The target is an HTH marR-type domain-containing protein from Bdellovibrio.

Target sequence: MSNEIPESLRLFLRRNINSVSLLDVLFLLKRGAPQTWSPEELSVEMRTNKSYAASQLAELQALNLIHLDGTKYIYDPSPQDREMIEALESLYNSRRSTVINFIYSQPIDSIRDFADAFKIKKD

Starting nanobody, numbered sequentially along the chain: QVQLVESGGGLVQAGGSLRLSCAASGNISSLREMGWYRQTPGSQRELVATISYSRYTPAGNTNYVDSVKGRFTISGDNAKNTVYLQMSSLKPEDTAVYYCNLLAYVPGEGRYYDYWGQGTQVTVSS

Co-folded model of the target and the binder:
Amino acid sequence: MSNEIPESLRLFLRRNINSVSLLDVLFLLKRGAPQTWSPEELSVEMRTNKSYAASQLAELQALNLIHLDGTKYIYDPSPQDREMIEALESLYNSRRSTVINFIYSQPIDSIRDFADAFKIKKD
Amino acid sequence: QVQLVESGGGLVQAGGSLRLSCAASGNISSLREMGWYRQTPGSQRELVATISYSRYTPAGNTNYVDSVKGRFTISGDNAKNTVYLQMSSLKPEDTAVYYCNLLAYVPGEGRYYDYWGQGTQVTVSS
């Protein structure tokens, strides 16, 4: 019984994916390719607010996993990242808790989704 | 102790419909996701559909594998820890044991943990 994530996928997650929310957005855009997404369209699809959707798209763009095609974003990673993302999606679908627990076990970014949730609620 | 109670499986003709349900009971402190998987003899358990909850997606974010998109609908009641799978336009290749899955935070272990039902047989005859 192996619950381990291959080293290459661990490195990819460490470099690019600091939250489960960001991973979910990445796979949503991948599955919809070549569909483009505005922050508003993404917010409706994910049932979240536009500000948060915009932040997730901006982060994925900064990682060079999506790019702006006119006024909307499209899934467009490098060939190397594309192969890694395909392998990661397969792993995520088959060993979901293992991937989620890895993301949350990372020291600095393990609470990123939680911290972002508190920022939305304006005190 | 978390327990999953599945129902709704059975025999159906191709083109027919079934509705699976799964209720989770026990000490569930923070539900992250519920879902359905299926398995045929000699194969690995395969994801069918999930519904995931977070502060940013309180109504639930659904995910489906390509082979069931447009035919199956997952829905849930997070407050009751219950998930449903409406299966329509069933095909013989949908024949499998369907397992309910729940992913929840376990405070005593400090991590998310998978819980599984015992499975329910779905058989689609031609």
């Amino acid at each position: 019984m192996s619950n381990e994530i291959p080293e290459s996928l661990r490195l990819f997650l460490r470099r690019n994916i600091n939250s489960v929310s960001l991973l979910d957005v990445l796979f949503l855009l991948k599955r919809g390719a070549p569909q483009t997404w505005s922050p508003e369209e993404l917010s409706v699809e994910m049932r979240t607010n536009k500000s948060y959707a915009a932040s997730q798209l901006a982060e994925l763009q900064a990682l060079n996993l999506i790019h702006l095609d006119g006024t909307k974003y499209i899934y467009d990673p490098s060939p190397q990242d594309r192969e890694m993302i395909e392998a990661l999606e397969s792993l995520y679908n088959s060993r979901r808790s293992t991937v989620i627990n890895f993301i949350y076990s990372q020291p600095i970014d393990s609470i990123r989704d939680f911290a972002d949730a508190f920022k939305i609620k304006k005190d | 102790q978390v327990q999953l109670v599945e129902s709704g499986g059975g025999l159906v003709q191709a083109g027919g419909s079934l509705r699976l349900s799964c209720a989770a009971s026990g000490n569930i402190s923070s539900l992250r996701e519920m879902g359905w998987y299926r398995q045929t003899p000699g194969s690995q358990r395969e994801l069918v559909a999930t519904i995931s909850y977070s502060r940013y997606t309180p109504a639930g974010n659904t995910n489906y594998v390509d082979s069931v998109k447009g035919r199956f609908t997952i829905s849930g009641d997070n407050a009751k820890n219950t998930v449903y799978l409406q299966m329509s336009s069933l095909k013989p290749e949908d024949t499998a044991v369907y397992y309910c899955n729940l992913l929840a935070y376990v405070p005593g272990e400090g991590r998310y943990y998978d819980y599984w039902g015992q499975g329910t047989q779905v058989t689609v005859s031609s």

All structures and binding effects here are computed, not measured.

The binder's Arg32 (CDR1) rests on target Val20, and its Arg55 (CDR2) on target Ala117. How does an Arg32→Trp, Arg55→Lys mutant bind compared with the starting design?

Result: Far more weakly, by prediction. No reliable pose emerges, and the two swaps' effects cannot be separated.

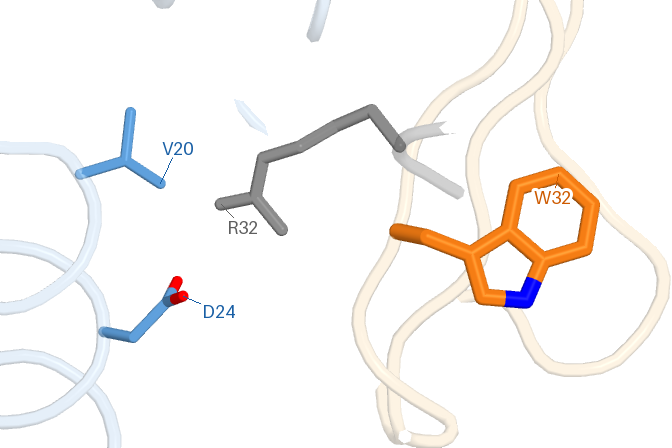
Arg32→Trp beside target Val20 and Asp24, with the old side chain gray, the new one orange and target residues blue. The close-ups each come from a single predicted structure, whose polar contacts are dashed; the text goes by what most predictions agree on, which may be fewer bonds.

Binder Glu33 (CDR1) forms a salt bridge with target Arg96, while Thr57 (CDR2) grazes target Met46 and Arg47. Do Glu33→Ile and Thr57→Lys reduce affinity?

Result: Yes, predicted affinity drops sharply, and the binder's placement is uncertain. Isoleucine cannot form the salt bridge, and lysine may be repelled by Arg47; either could contribute.

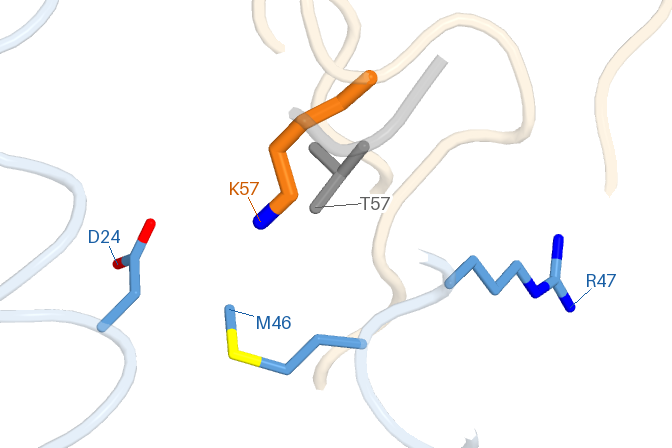
Thr57→Lys, overlaid on the earlier pose, near target Asp24, Met46 and Arg47.

Binder Tyr56 (CDR2) and Tyr112 (CDR3) make backbone hydrogen bonds to target Thr48 and Asn101, respectively. The first lies against target Tyr52, the second against Ile100 and Tyr104. With Tyr56→Arg and Tyr112→Asp, would binding stay the same?

Result: No, it is predicted to fall steeply, with no dependable pose. Charged groups probably substitute poorly for rings on these largely nonpolar surfaces.

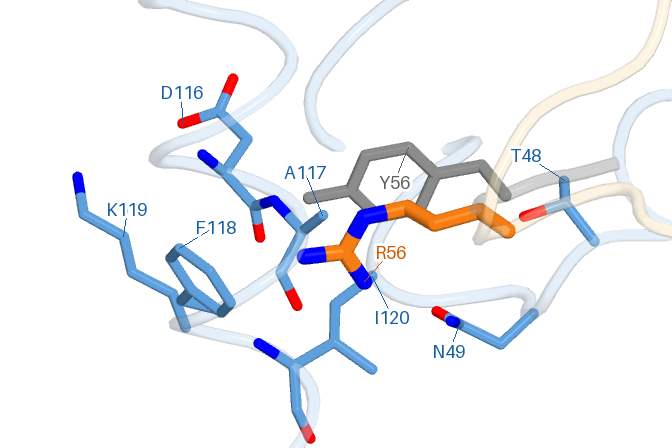
Tyr56→Arg, overlaid on the earlier pose, near target Thr48, Asn49 and Phe118.

Is Tyr112→Met alone, at the binder's contact with target Ile100, Asn101 and Tyr104, an improvement on the current lead?

Result: No, it is a large predicted step backward, without a settled pose. Methionine is hydrophobic but flexible, so this patch may need a flat, rigid ring.

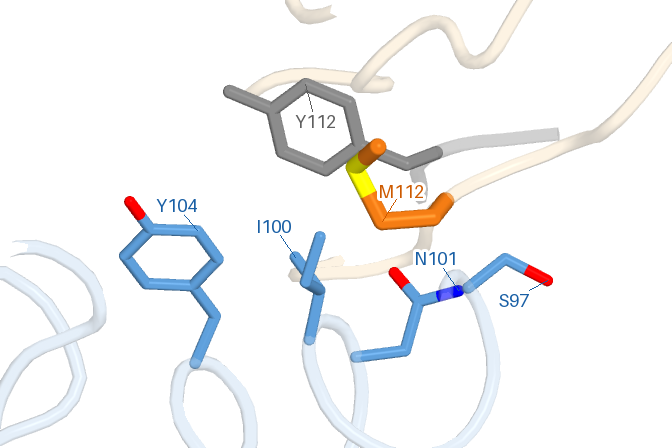
Tyr112→Met, overlaid on the earlier pose, with target Ile100, Asn101 and Tyr104.

In CDR3, Leu103 sits against target Ser97 and Ile100, and Asp114 hydrogen-bonds to that same serine. How do Leu103→Lys and Asp114→Pro alter recognition?

Result: Predicted recognition worsens greatly, and no convincing pose remains. Lysine brings charge to a nonpolar contact, while proline removes the hydrogen-bonding side chain and restricts the backbone. Either might be responsible.

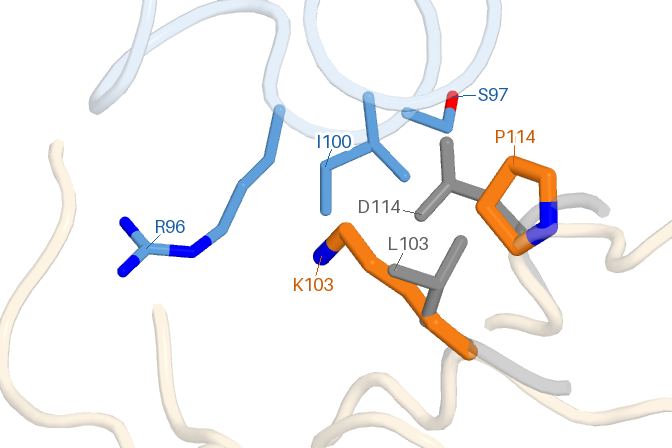
Leu103→Lys and Asp114→Pro, overlaid on the earlier pose, near target Arg96, Ser97 and Ile100.

Binder Thr50 (CDR2) touches target Arg96. What happens if Thr50→Phe is combined with Asp114→Tyr, which replaces the partner of target Ser97?

Result: Modelled binding gets weaker. The pose is too uncertain to show what either ring does.

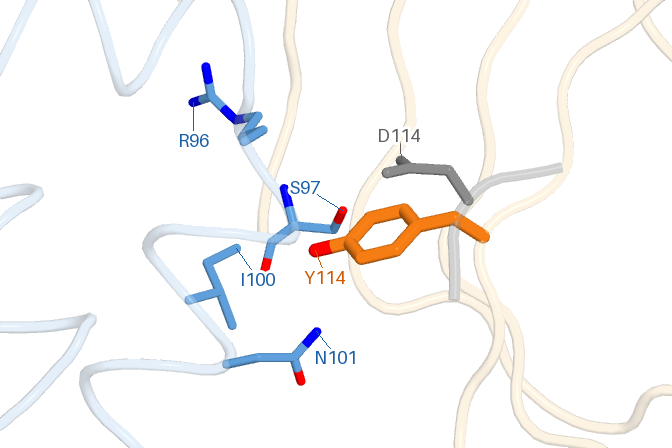
Asp114→Tyr, overlaid on the earlier pose, near target Arg96, Ser97 and Ile100.

How does a mutant with only Asp114→Tyr, at the hydrogen bond to target Ser97, compare with the current lead?

Result: It is predicted to bind far more weakly, again with no reliable pose. A bulky ring probably cannot reproduce aspartate's short polar contact. The milder loss in the previous pair hints that Phe50 partly compensates.

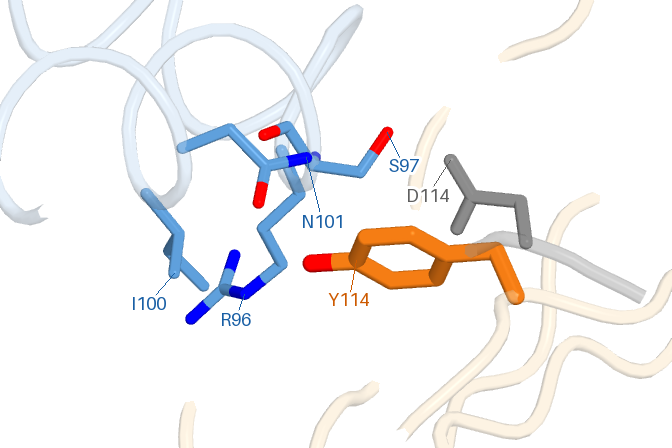
Asp114→Tyr alone, overlaid on the earlier pose, near target Ser97 and Asn101.

Binder Arg55 leans on Ala117, near the target's C-terminus. Does Arg55→Gln reduce affinity?

Result: No, it raises predicted affinity, and this mutant becomes the current lead. Gln55 lies against target Lys119. A neutral, polar side chain plausibly suits this lysine-rich tail better than a positive one.

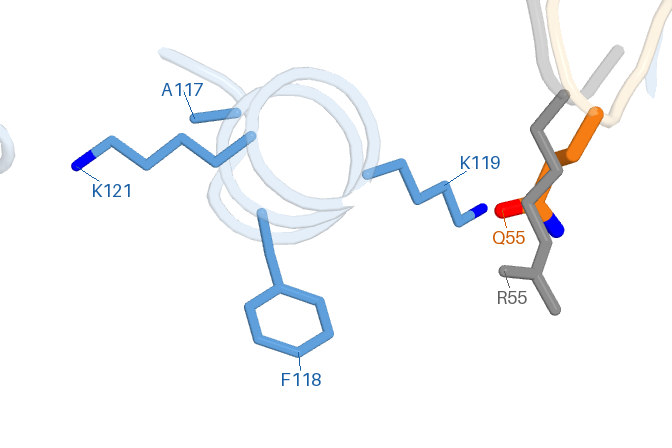
Arg55→Gln with target Ala117, Phe118, Lys119 and Lys121.

Binder Glu33 both touches and pairs its charge with target Arg96. If Glu33→Ile were the only difference from the current lead, would binding stay the same?

Result: No, computed binding decreases greatly, and the placement becomes unreliable. Isoleucine offers packing but no charge, which suggests that the salt bridge is an anchor.

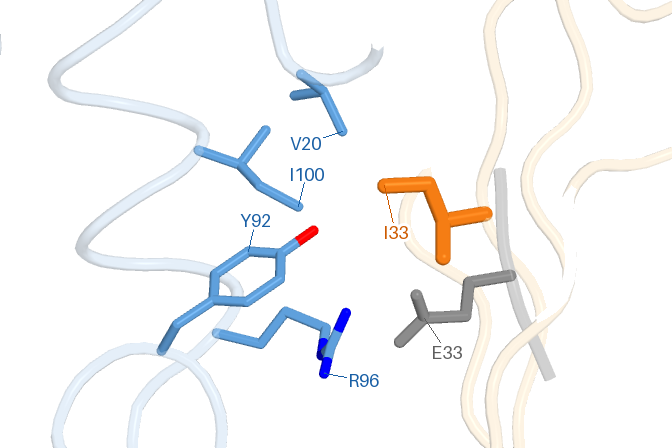
Glu33→Ile near target Val20, Tyr92, Arg96 and Ile100.

Is Asp114→Asn, which turns the binder's hydrogen-bond partner for target Ser97 into an amide, an improvement?

Result: No, it is a major predicted setback, with no trustworthy pose. Asparagine is similar in size and can also hydrogen-bond, so the contact alone does not explain this. The carboxylate's charge, or its stronger acceptor character, may matter.

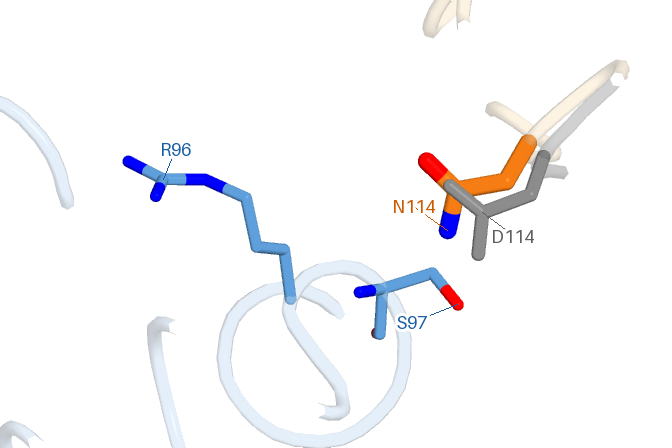
Asp114→Asn, overlaid on the earlier pose, beside target Arg96 and Ser97.

Binder Thr50 meets target Arg96, and Tyr112 covers target Ile100, Asn101 and Tyr104. How do Thr50→Trp and Tyr112→Phe alter recognition?

Result: Predicted recognition improves, and both swaps enter the current lead. The pose shifts, with Trp50 lying against target Arg31 and Arg96. Phe112 keeps the old contacts, including the backbone hydrogen bond to Asn101, and adds target Phe114, Ala117 and Phe118. Binder Tyr105 also reaches target Phe114. Tryptophan's broad face suits arginine, and phenylalanine suits nonpolar neighbours, but neither swap can be credited alone.

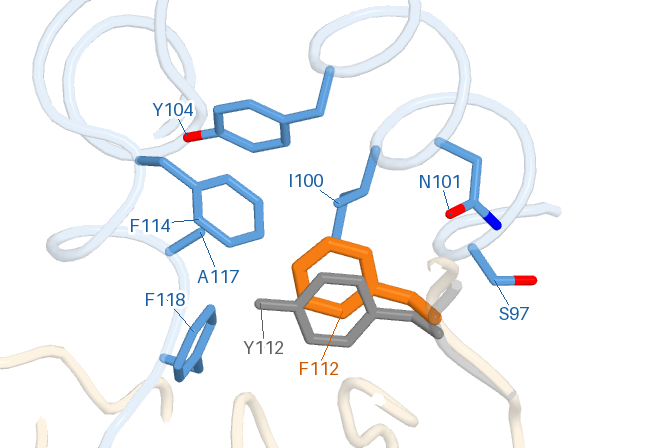
Tyr112→Phe among target Ile100, Asn101, Tyr104, Phe114, Ala117 and Phe118.

Binder Ser52 (CDR2) only brushes target Asp24, while Tyr105 (CDR3) rests on target Phe114 and Phe118. What happens with Ser52→Arg and Tyr105→Trp?

Result: Modelled binding improves, and the current lead takes both swaps. Arg52 forms a salt bridge with target Asp24 and a hydrogen bond to target Tyr92, despite nearing the like-charged Arg96. Trp105 has no lasting target contact.

The pose moves again: Trp50 gains Asp24, binder Ser30 loses target Phe118, and binder Arg32 loses Val20 and its own salt bridge to Asp24. Arginine's reach from position 52 is a plausible source of the gain, though that swap is not tested alone.

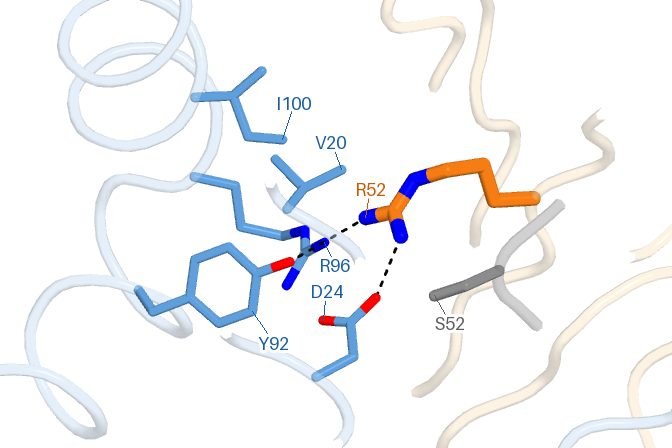
Ser52→Arg with target Asp24, Tyr92 and Arg96.

Binder Leu103 now rests on target Ser97. How does the Leu103→Tyr mutant compare with the current lead?

Result: It is expected to bind much more weakly, and finds no settled pose. The space against this helix may be too tight for a ring.

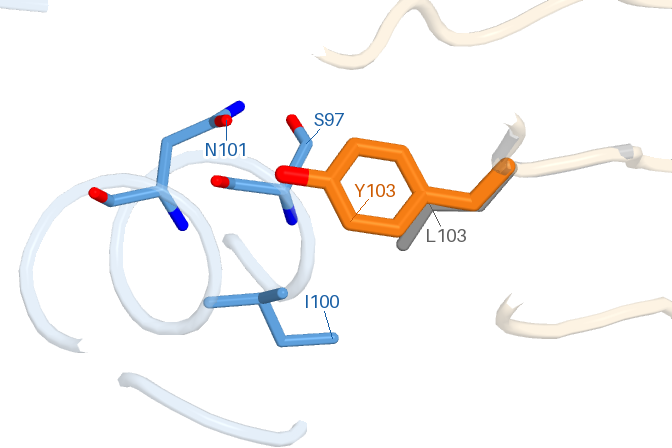
Leu103→Tyr, overlaid on the earlier pose, near target Ser97, Ile100 and Asn101.

Binder Phe112 now lies on target Ile100, Asn101 and Tyr104, with a backbone hydrogen bond to Asn101. Does Phe112→Ser reduce affinity?

Result: Yes, predicted affinity falls sharply. The backbone bond survives and, in a shifted pose, binder Leu103 reaches Ile100, but the ring's packing is gone. That packing appears to be what makes position 112 valuable.

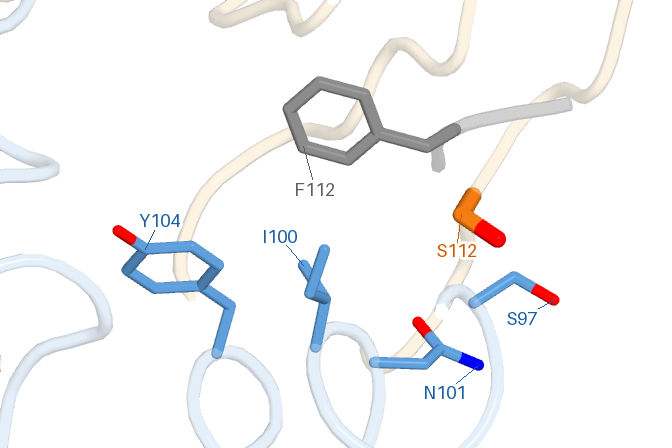
Phe112→Ser with target Ile100, Asn101 and Tyr104.

Binder Tyr56 holds target Thr48 and Tyr52, and Phe112 covers the patch around target Ile100 and Tyr104. With Tyr56→Phe and Phe112→Leu, would binding stay the same?

Result: No, it is predicted to decrease greatly, with no reliable pose. Leucine's showing fits a need for a ring at 112, although losing the Tyr56 hydroxyl could also contribute.

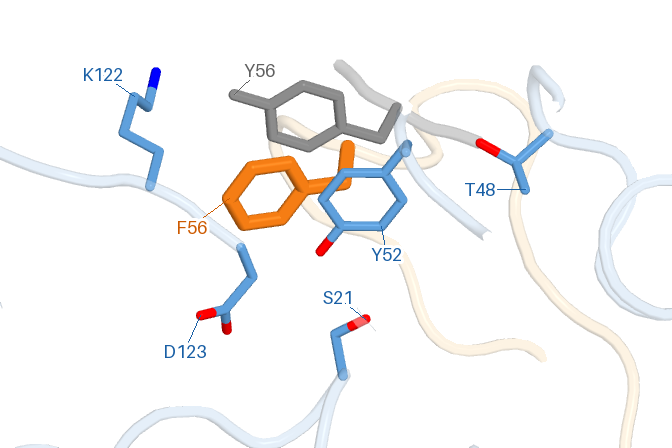
Tyr56→Phe, overlaid on the earlier pose, near target Ser21, Thr48 and Tyr52.

Binder Leu103 touches target Ser97, and Asp114 hydrogen-bonds to it. Do Leu103→Val and Asp114→Thr improve on the current lead?

Result: No, the prediction is a large step backward, and the placement is uncertain. Valine may be too short and threonine lacks the carboxylate, but their shares are unresolved.

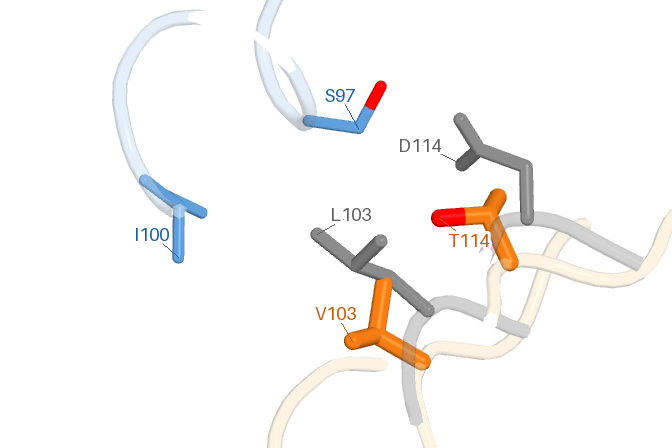
Asp114→Thr and Leu103→Val, overlaid on the earlier pose, near target Ser97 and Ile100.

The best design overall carries Thr50→Trp, Ser52→Arg, Arg55→Gln, Tyr105→Trp and Tyr112→Phe. It is predicted to bind far better than the starting nanobody, with moderate confidence in its interface.

Final sequence: QVQLVESGGGLVQAGGSLRLSCAASGNISSLREMGWYRQTPGSQRELVAWIRYSQYTPAGNTNYVDSVKGRFTISGDNAKNTVYLQMSSLKPEDTAVYYCNLLAWVPGEGRFYDYWGQGTQVTVSS

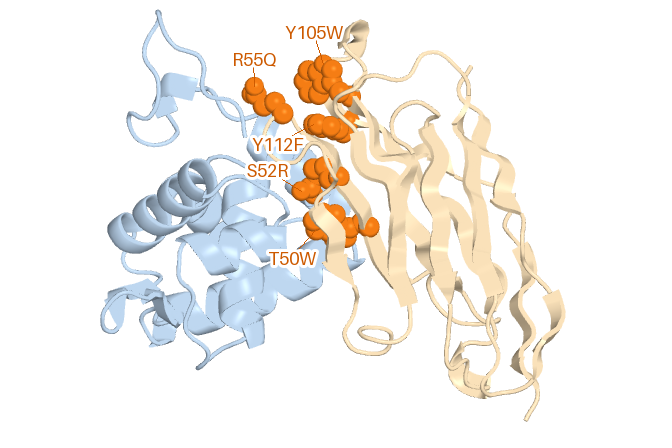
The final complex, with the target pale blue, the binder pale orange and the changed side chains as orange spheres.

What does this target want from a binder? Along the target helix from Tyr92 to Tyr104, the predictions favor glutamate at binder position 33 for Arg96, leucine at 103 and aspartate at 114 for Ser97, and an aromatic ring at 112 for Ile100, Asn101 and Tyr104. They also favor Trp50 against target Asp24 and Arg96, and Arg52 pairing with Asp24, though each arrives with a second swap. At 55, they prefer neutral glutamine to arginine.

Binder Tyr56, Ala59 and Gly60 hold the target's Arg47–Thr48 loop through backbone hydrogen bonds, and framework Leu47 rests on target Asn93 and Arg96. Of these, only Tyr56 is varied, and never alone.

The predictions argue against removing the negative charge at binder position 33 or 114, putting a bulky ring at 103, or giving up the ring at 112, even for another hydrophobic side chain.